# Substitutions in a minibinder against a YgiT-type zinc finger domain protein

The target is a bacterial YgiT-type zinc finger domain protein.

Target sequence: MGYSQTKEKSKMKCTFKECTGEYEEKKITHTVRNNEQVIVIDHVPAEVCSVCGDVLLKPETVRHIEKIMKTSEKPEKTVPLFDYV

Starting binder sequence: PLAFLRSFNLSGLSSREKREVMRYFQNFADDMNRGDYKNAKIHLKNTMRIIFRKSKSPALAYRIYFHIYQTFGPEYVSMFEEAFDEVMRELQ

Modelled complex:
Amino acid sequence: MGYSQTKEKSKMKCTFKECTGEYEEKKITHTVRNNEQVIVIDHVPAEVCSVCGDVLLKPETVRHIEKIMKTSEKPEKTVPLFDYV
Amino acid sequence: PLAFLRSFNLSGLSSREKREVMRYFQNFADDMNRGDYKNAKIHLKNTMRIIFRKSKSPALAYRIYFHIYQTFGPEYVSMFEEAFDEVMRELQ
Repeated sequence: MGYSQTKEKSKMKCTFKECTGEYEEKKITHTVRNNEQVIVIDHVPAEVCSVCGDVLLKPETVRHIEKIMKTSEKPEKTVPLFDYV
Repeated sequence: PLAFLRSFNLSGLSSREKREVMRYFQNFADDMNRGDYKNAKIHLKNTMRIIFRKSKSPALAYRIYFHIYQTFGPEYVSMFEEAFDEVMRELQ
């Protein structure tokens, strides 16, 4: 018997009052827009509700995103951006 | 800001406590909007004391944190972190 069998991570319950779901750790694509550019950050770890799809970013994830945003280096790849109209 | 808190699962709070937390959070938002960051932090701590005394949900803390980040920007998340640490020590 090991500690790993007794220390499973408990899933957080959804914070919306009408939702009975739980958050699951998933990777998402996060988009940040300012007046002059759209920045896309892929593979961001997020908590996503299994029922309603609510998305939470933990403080460490937000701090990492901000560190990426502060770099002035060019991204490794680009994505198409289209106007709806 | 009151629509944000109304979406929360606060089933563990009495009607009085729900009204108090709504009032404190509105005061927090008002203080932030006029640049009164000392009073803003006080009202944020009062909000947290009510919410986290009876509900120790990490998801709720993350949701308030993310809301502050989205609404006011990254320079104000340190206020949340300080307030949260202070309140959680008080509730220990």

All structures and outcomes described here are computed predictions, and none comes from a measurement of binding.

## The loop after helix 1 and the start of helix 5

What happens with N9→I, in a binder loop where the asparagine's backbone hydrogen-bonds to the backbone of target T15?

Prediction: The modelled interaction gets much weaker, and the binder can no longer be placed reliably. Although the bond belongs to the backbone, a β-branched side chain may disfavor the loop shape that presents it. The starting design remains the parent sequence.

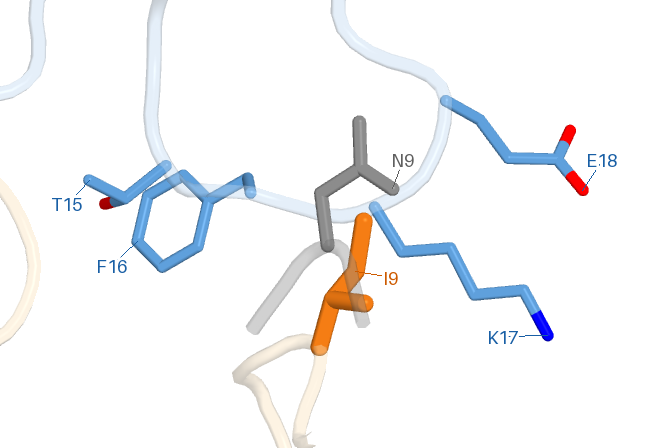
N9→I is shown beside target T15, F16 and K17, with the old side chain gray, the new one orange and target residues blue. Throughout, dashed lines are the polar contacts of just the one model drawn; a bond that most other predictions lack is treated as absent in the text.

How does P74→I affect the binder's helix 5, where proline rests against target E66?

Prediction: Predicted affinity rises, and I74 joins the parent sequence. Isoleucine keeps the contact with target E66 and reaches V62, probably covering more nonpolar surface on that helix. Binder F8 now meets target T15 and F16, and binder F66 meets target L56. Binder A59 leaves target Y23, and binder R63 loses its hydrogen bond to target T15.

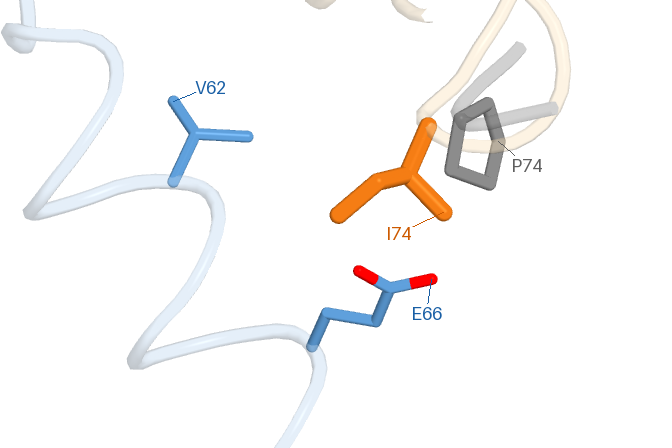
P74→I is shown with target V62 and E66.

## Helix 4 and the binder's loops

What follows from Y62→I in helix 4, where the binder's tyrosine lies against target M12, K58 and P59?

Prediction: Predicted affinity is about the same, so Y62 stays. Isoleucine touches the same target residues plus L56, suggesting that an aromatic ring is not needed here.

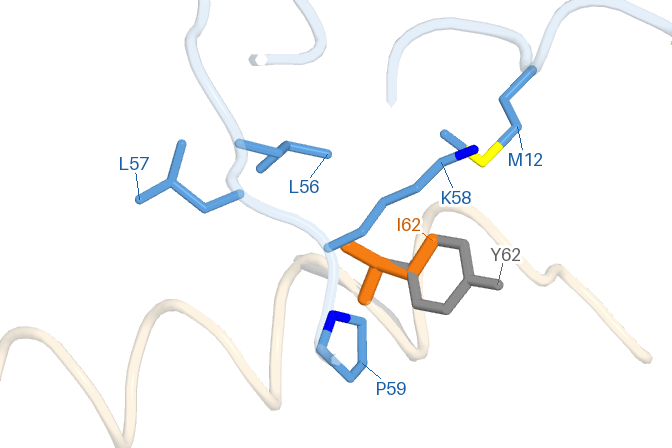
Y62→I is shown among target M12, L56, K58 and P59.

Binder R63, also in helix 4, touches target T15 and L56 and forms a salt bridge with target D54. What does R63→V do?

Prediction: Predicted affinity falls sharply, leaving no dependable model of the complex, and R63 is kept. Valine is short, uncharged and less suited to a helix, so the loss of reach, charge pairing or helix stability could each contribute.

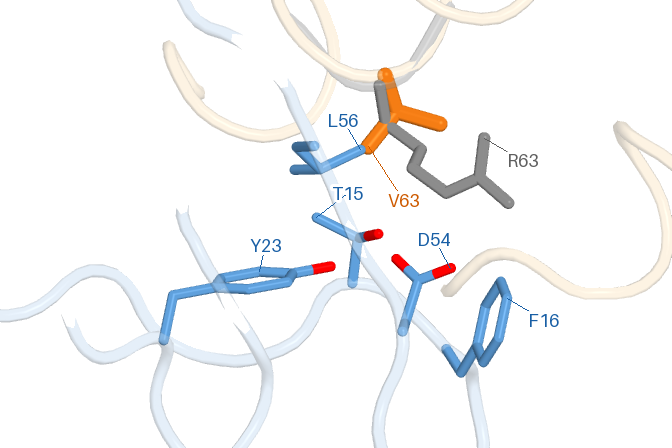
R63→V is shown near target T15, F16, D54 and L56.

What is the effect of S55→I, at a binder loop residue with no consistent target contact?

Prediction: The modelled interaction gets stronger, and I55 is carried forward. Isoleucine makes no lasting contact either, while binder R63 stops touching target T15. The contacts do not explain the gain.

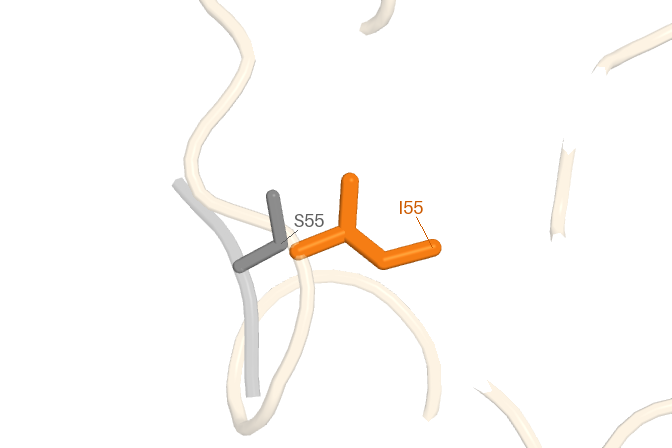
S55→I is shown with no target residue near enough to draw.

How do N9→S, F66→I and I74→V fare together? Binder N9 bonds to the backbone of target T15, F66 in helix 4 sits against target V55, L56 and L57, and binder I74 touches target V62 and E66.

Prediction: There is a large fall in predicted affinity, and the parent sequence stands. The binder's placement is too uncertain to assign new contacts. Both hydrophobic side chains shrink and the loop may change shape, but no single substitution can be blamed.

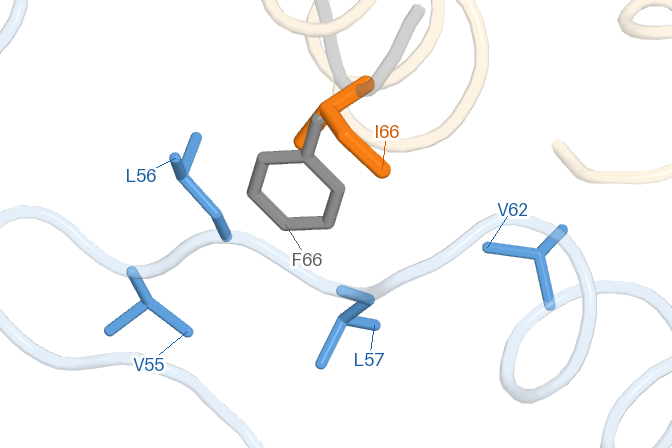
F66→I is shown with target V55, L56, L57 and V62.

What comes of F8→L, where the binder's loop lays a phenylalanine against target T15 and F16?

Prediction: Predicted affinity rises, and L8 enters the parent sequence. Leucine keeps both contacts, and binder R63 now touches target T15 and F16 as well. A less bulky residue may let the loop and helix 4 share this patch more comfortably.

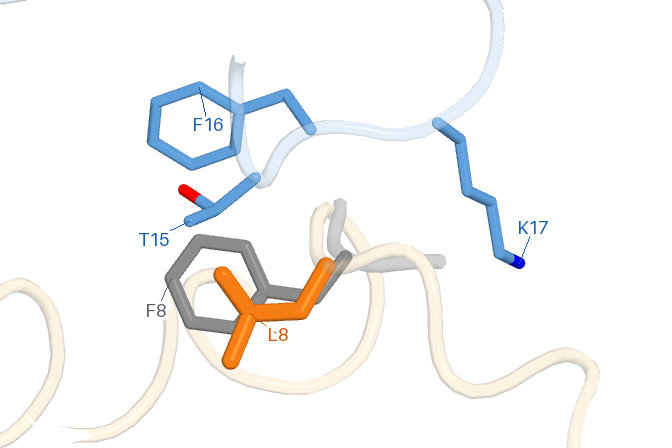
F8→L is shown beside target T15, F16 and K17.

## The faces of helices 4 and 5

Binder R6 makes a backbone hydrogen bond to target K17, Y65 touches target P59 and V62, and I74 touches target V62 and E66. What happens when R6→A, Y65→Q and I74→Q are combined?

Prediction: The modelled interaction becomes far weaker, and none is kept. A6 preserves the bond, but Q65 retains only target P59 and Q74 only target E66. Binder V77 picks up target V62, while binder R63 loses its packing against target F16 and D54. Polar glutamines probably cover target V62 poorly, though this variant does not separate the effects.

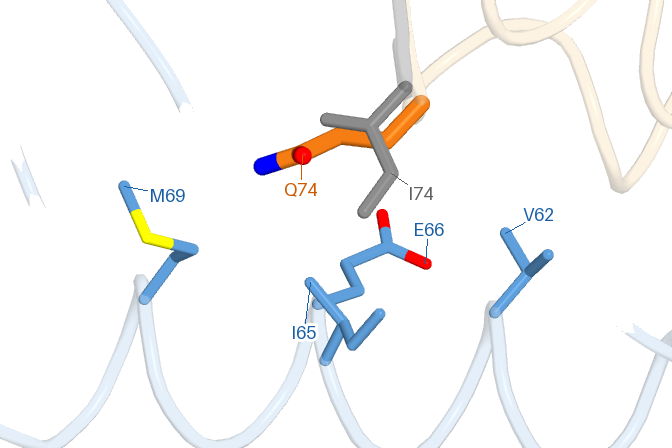
I74→Q is shown with target V62, I65, E66 and M69.

How does the binder respond to Y62→D, which replaces a ring touching target M1, M12, L56, K58 and P59?

Prediction: Predicted affinity hardly moves, and Y62 remains. Aspartate touches only target P59. Binder F4 gains target F16, V77 gains target V62, and I74 shifts from target V62 to M69. These adjustments may offset the loss, or the ring's contacts may contribute little.

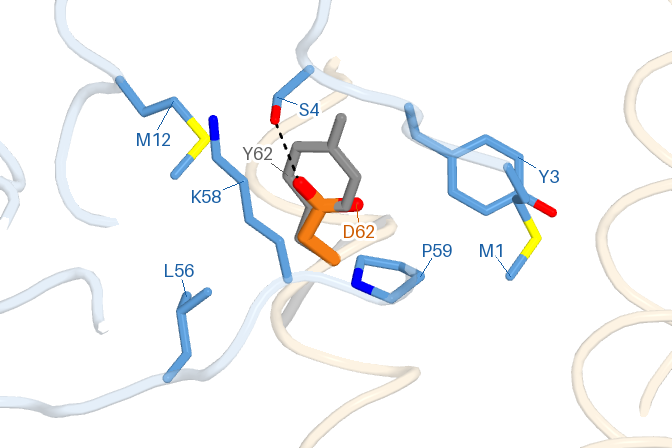
Y62→D is shown near target M1, M12, L56, K58 and P59.

What does F84→T change in helix 5, where the binder's phenylalanine touches target M1?

Prediction: The modelled interaction is about as strong as before, so F84 stays. Threonine has no regular partner on the target, while binder I74 gains target M69 and binder V77 gains target V62. Contact with the target's N-terminus seems dispensable.

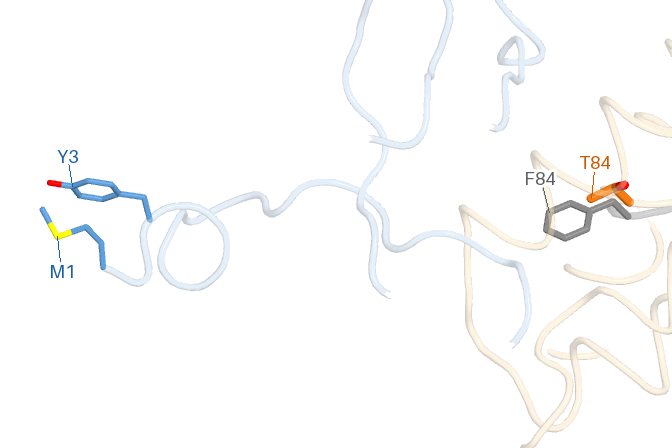
F84→T is shown with target M1 and Y3.

What about F66→Y, E81→D and M88→Y together? Binder F66 lies against target V55, L56 and L57, E81 touches target M1 and forms a salt bridge with target R63, and binder M88 has no persistent contact.

Prediction: Little changes in predicted affinity, and the parent sequence is retained. Y66 keeps the ring's contacts, D81 keeps the salt bridge, and Y88 reaches target P59. Binder I74 gains target M69, while binder R63 loses target F16. Conserving the ring and the negative charge plausibly explains the tolerance.

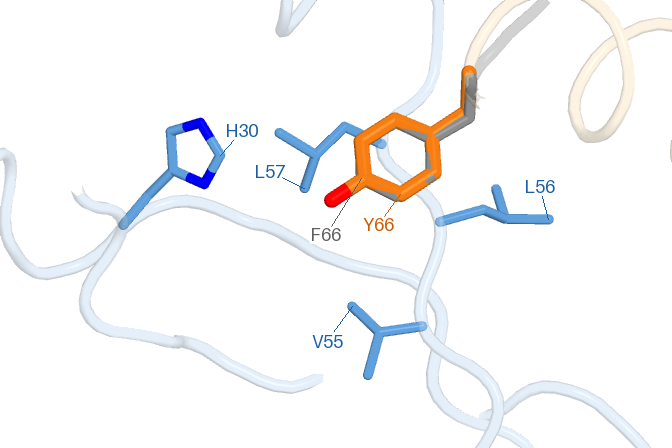
F66→Y is shown beside target H30, V55, L56 and L57.

How does F66→W fare at the same binder site, where phenylalanine contacts target V55, L56 and L57?

Prediction: Predicted affinity falls steeply, so F66 stays. Tryptophan trades target V55 for V62. Binder R6 loses its bond to target K17, L8 loses target F16 and Y62 loses target L56, while binder A59 gains target Y23 and binder Y69 bonds to target E66. The larger ring appears to shift the binder across the site.

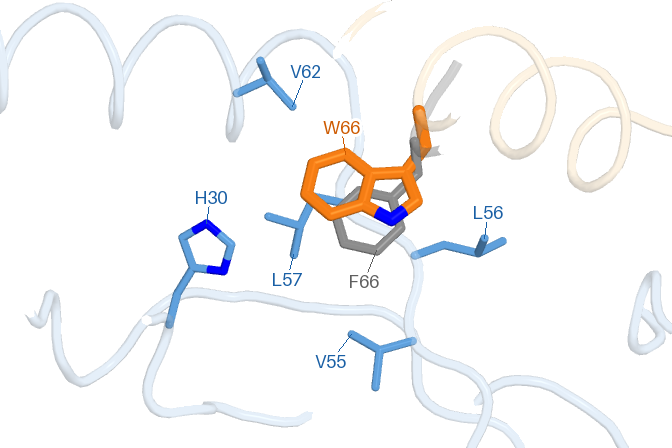
F66→W is shown among target H30, V55, L56, L57 and V62.

## Around target T15, H30 and L56

What results from L8→Q, V21→A and M48→L? Binder L8 touches target T15 and F16, whereas binder V21 in helix 2 and M48 in helix 3 make no sustained target contact.

Prediction: The modelled interaction gets stronger, and all three pass into the parent sequence. Glutamine keeps leucine's contacts and adds a hydrogen bond to target T15. An amide may suit this partly polar patch, but the other substitutions could also help through the binder's own fold.

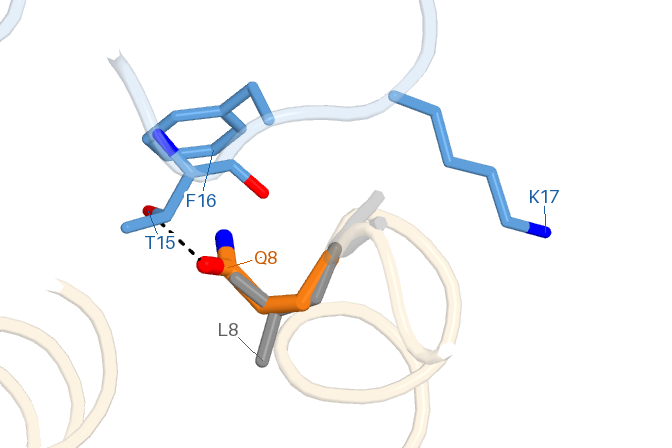
L8→Q is shown with target T15, F16 and K17.

What does F66→Y do alone, now that the binder's phenylalanine touches target H30 as well as V55, L56 and L57?

Prediction: Predicted affinity stays roughly level, and F66 is retained. Tyrosine loses target H30 but keeps the rest. The site seems to accept a six-membered ring with or without a hydroxyl.

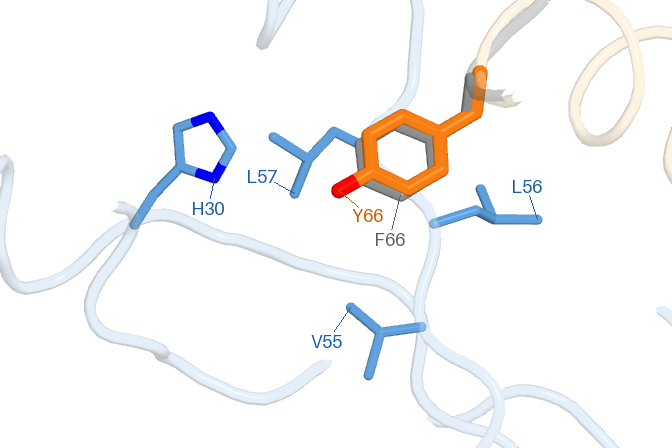
F66→Y is shown against target H30, V55, L56 and L57.

Binder Y62 rests on target M12, L56, K58 and P59. What is the effect of Y62→R?

Prediction: The modelled interaction gets weaker, and Y62 stays. Arginine forms a salt bridge with target E47 but keeps only K58 of the former partners. Binder Y69 switches from target H30 to E66, and target V62 exchanges binder I74 for F66. Since aspartate also sheds contacts here without penalty, the cost may lie in this wider rearrangement.

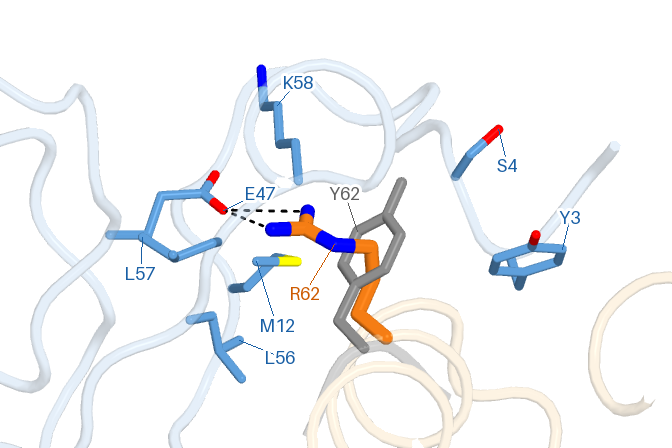
Y62→R is shown near target M12, E47, L56 and K58.

What happens with Y69→A in helix 4, where the binder's tyrosine hydrogen-bonds to target H30 and lies against target H30 and V62?

Prediction: Predicted affinity falls a long way, and Y69 is kept. Alanine only grazes target V62. Binder Q8 loses target F16, and binder R63 loses packing against target F16 and D54. Tyrosine probably steadies the whole interface by spanning a target strand and helix.

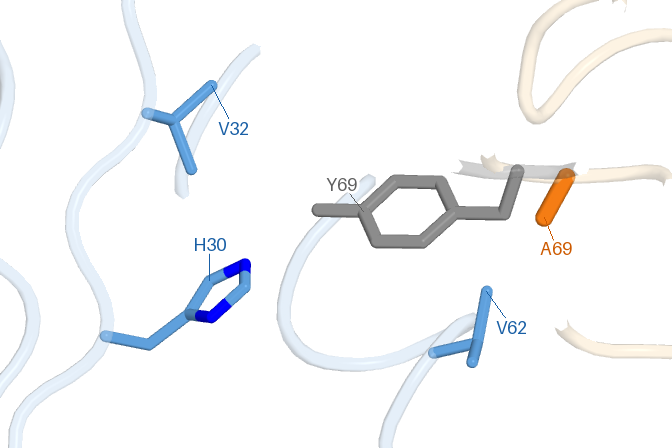
Y69→A is shown with target H30, V32 and V62.

## The flanks at helices 1 and 5

How does S7→A affect helix 1, where the binder's serine touches target F16 and shares a backbone hydrogen bond with target K17?

Prediction: The modelled interaction is essentially unchanged, so S7 remains. Alanine preserves both contacts, although binder Q8 loses its packing against target T15. The serine hydroxyl appears to add little.

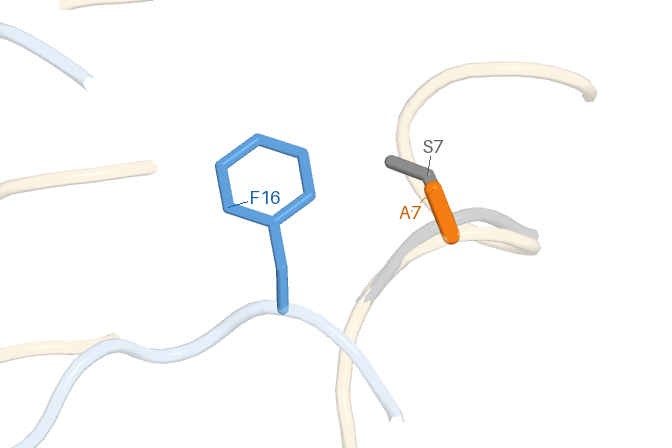
S7→A is shown beside target F16.

What follows from E81→F in helix 5, where the binder's glutamate lies against target R63 and forms a salt bridge with it?

Prediction: Predicted affinity falls, and E81 stays. Phenylalanine touches target P59 instead, while binder Y65 gains contact with target L57 and hydrogen bonds to the target backbone at L57 and K58. These additions apparently do not make up for the missing charge pair.

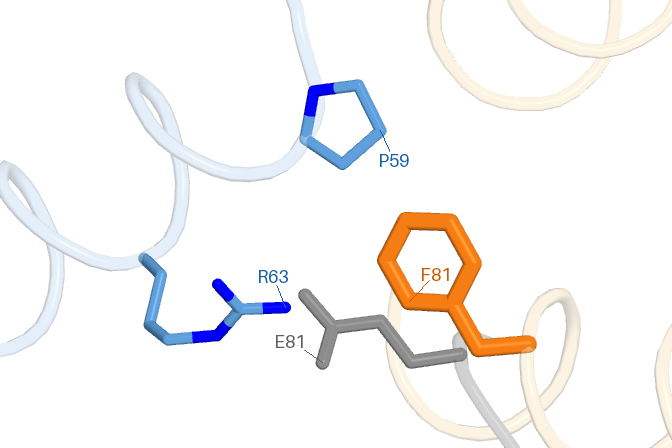
E81→F is shown with target P59 and R63.

How do N9→D, I74→V and E81→D fare together? Binder N9 bonds to the backbone of target T15, I74 touches target V62, I65, E66 and M69, and binder E81 pairs with target R63.

Prediction: Predicted affinity is much the same, and the parent sequence is unchanged. D9 keeps the backbone bond and D81 the salt bridge. V74 touches only target E66, which binder V77 now also reaches. Aspartate resembles asparagine in shape and may support the same loop conformation, though opposing effects could be hidden in the combination.

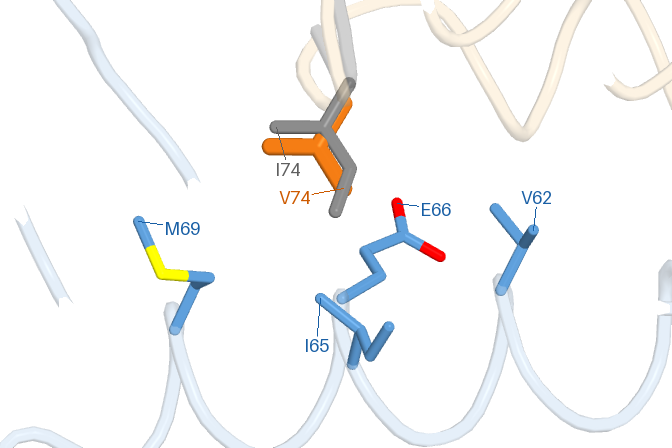
I74→V is shown near target V62, I65, E66 and M69.

## The whole interface

The best design overall differs from the start by F8→Q (by way of leucine), V21→A, M48→L, S55→I and P74→I. Its predicted affinity is far higher, and its interface is modelled with confidence.

Final binder sequence: PLAFLRSQNLSGLSSREKREAMRYFQNFADDMNRGDYKNAKIHLKNTLRIIFRKIKSPALAYRIYFHIYQTFGIEYVSMFEEAFDEVMRELQ

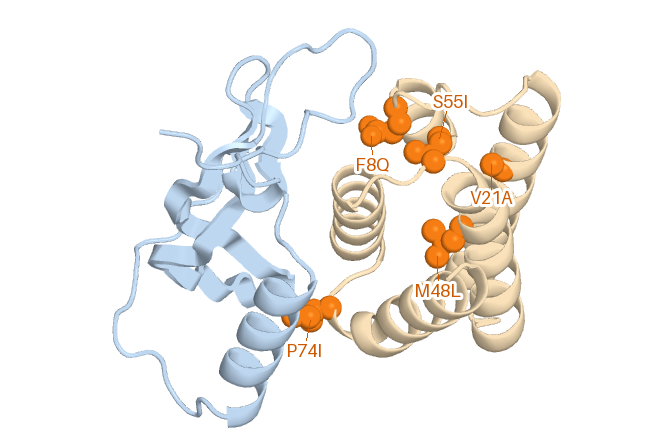
The final complex is shown with the target pale blue, the binder pale orange and the side chains that differ from the start as orange spheres.

What does this target want from a binder?

The predictions favor an interface centered on the binder's helix 4. Arginine at 63 reaches target D54, phenylalanine or tyrosine at 66 covers target V55 to L57, and tyrosine at 69 spans target H30 and V62. From helix 5, they favor an aliphatic residue at 74 against the target's helix, with isoleucine best supported, and an acidic residue at 81 opposite target R63.

Binder positions 6 to 9 meet target T15 to K17, largely through backbone hydrogen bonds. Here the models favor asparagine or aspartate at 9 and leucine or glutamine at 8, although aspartate and glutamine appear only in combinations. They also favor isoleucine at binder position 55, for reasons the contacts do not reveal, and tolerate some change at 7, 62 and 84.

The predictions argue against isoleucine at binder position 9, arginine at 62, valine at 63, tryptophan at 66, alanine at 69 and phenylalanine at 81. Less certainly, they disfavor glutamines at 65 and 74, beside target V62. A bigger ring or a new salt bridge seems a poor trade when it disturbs the contacts around it.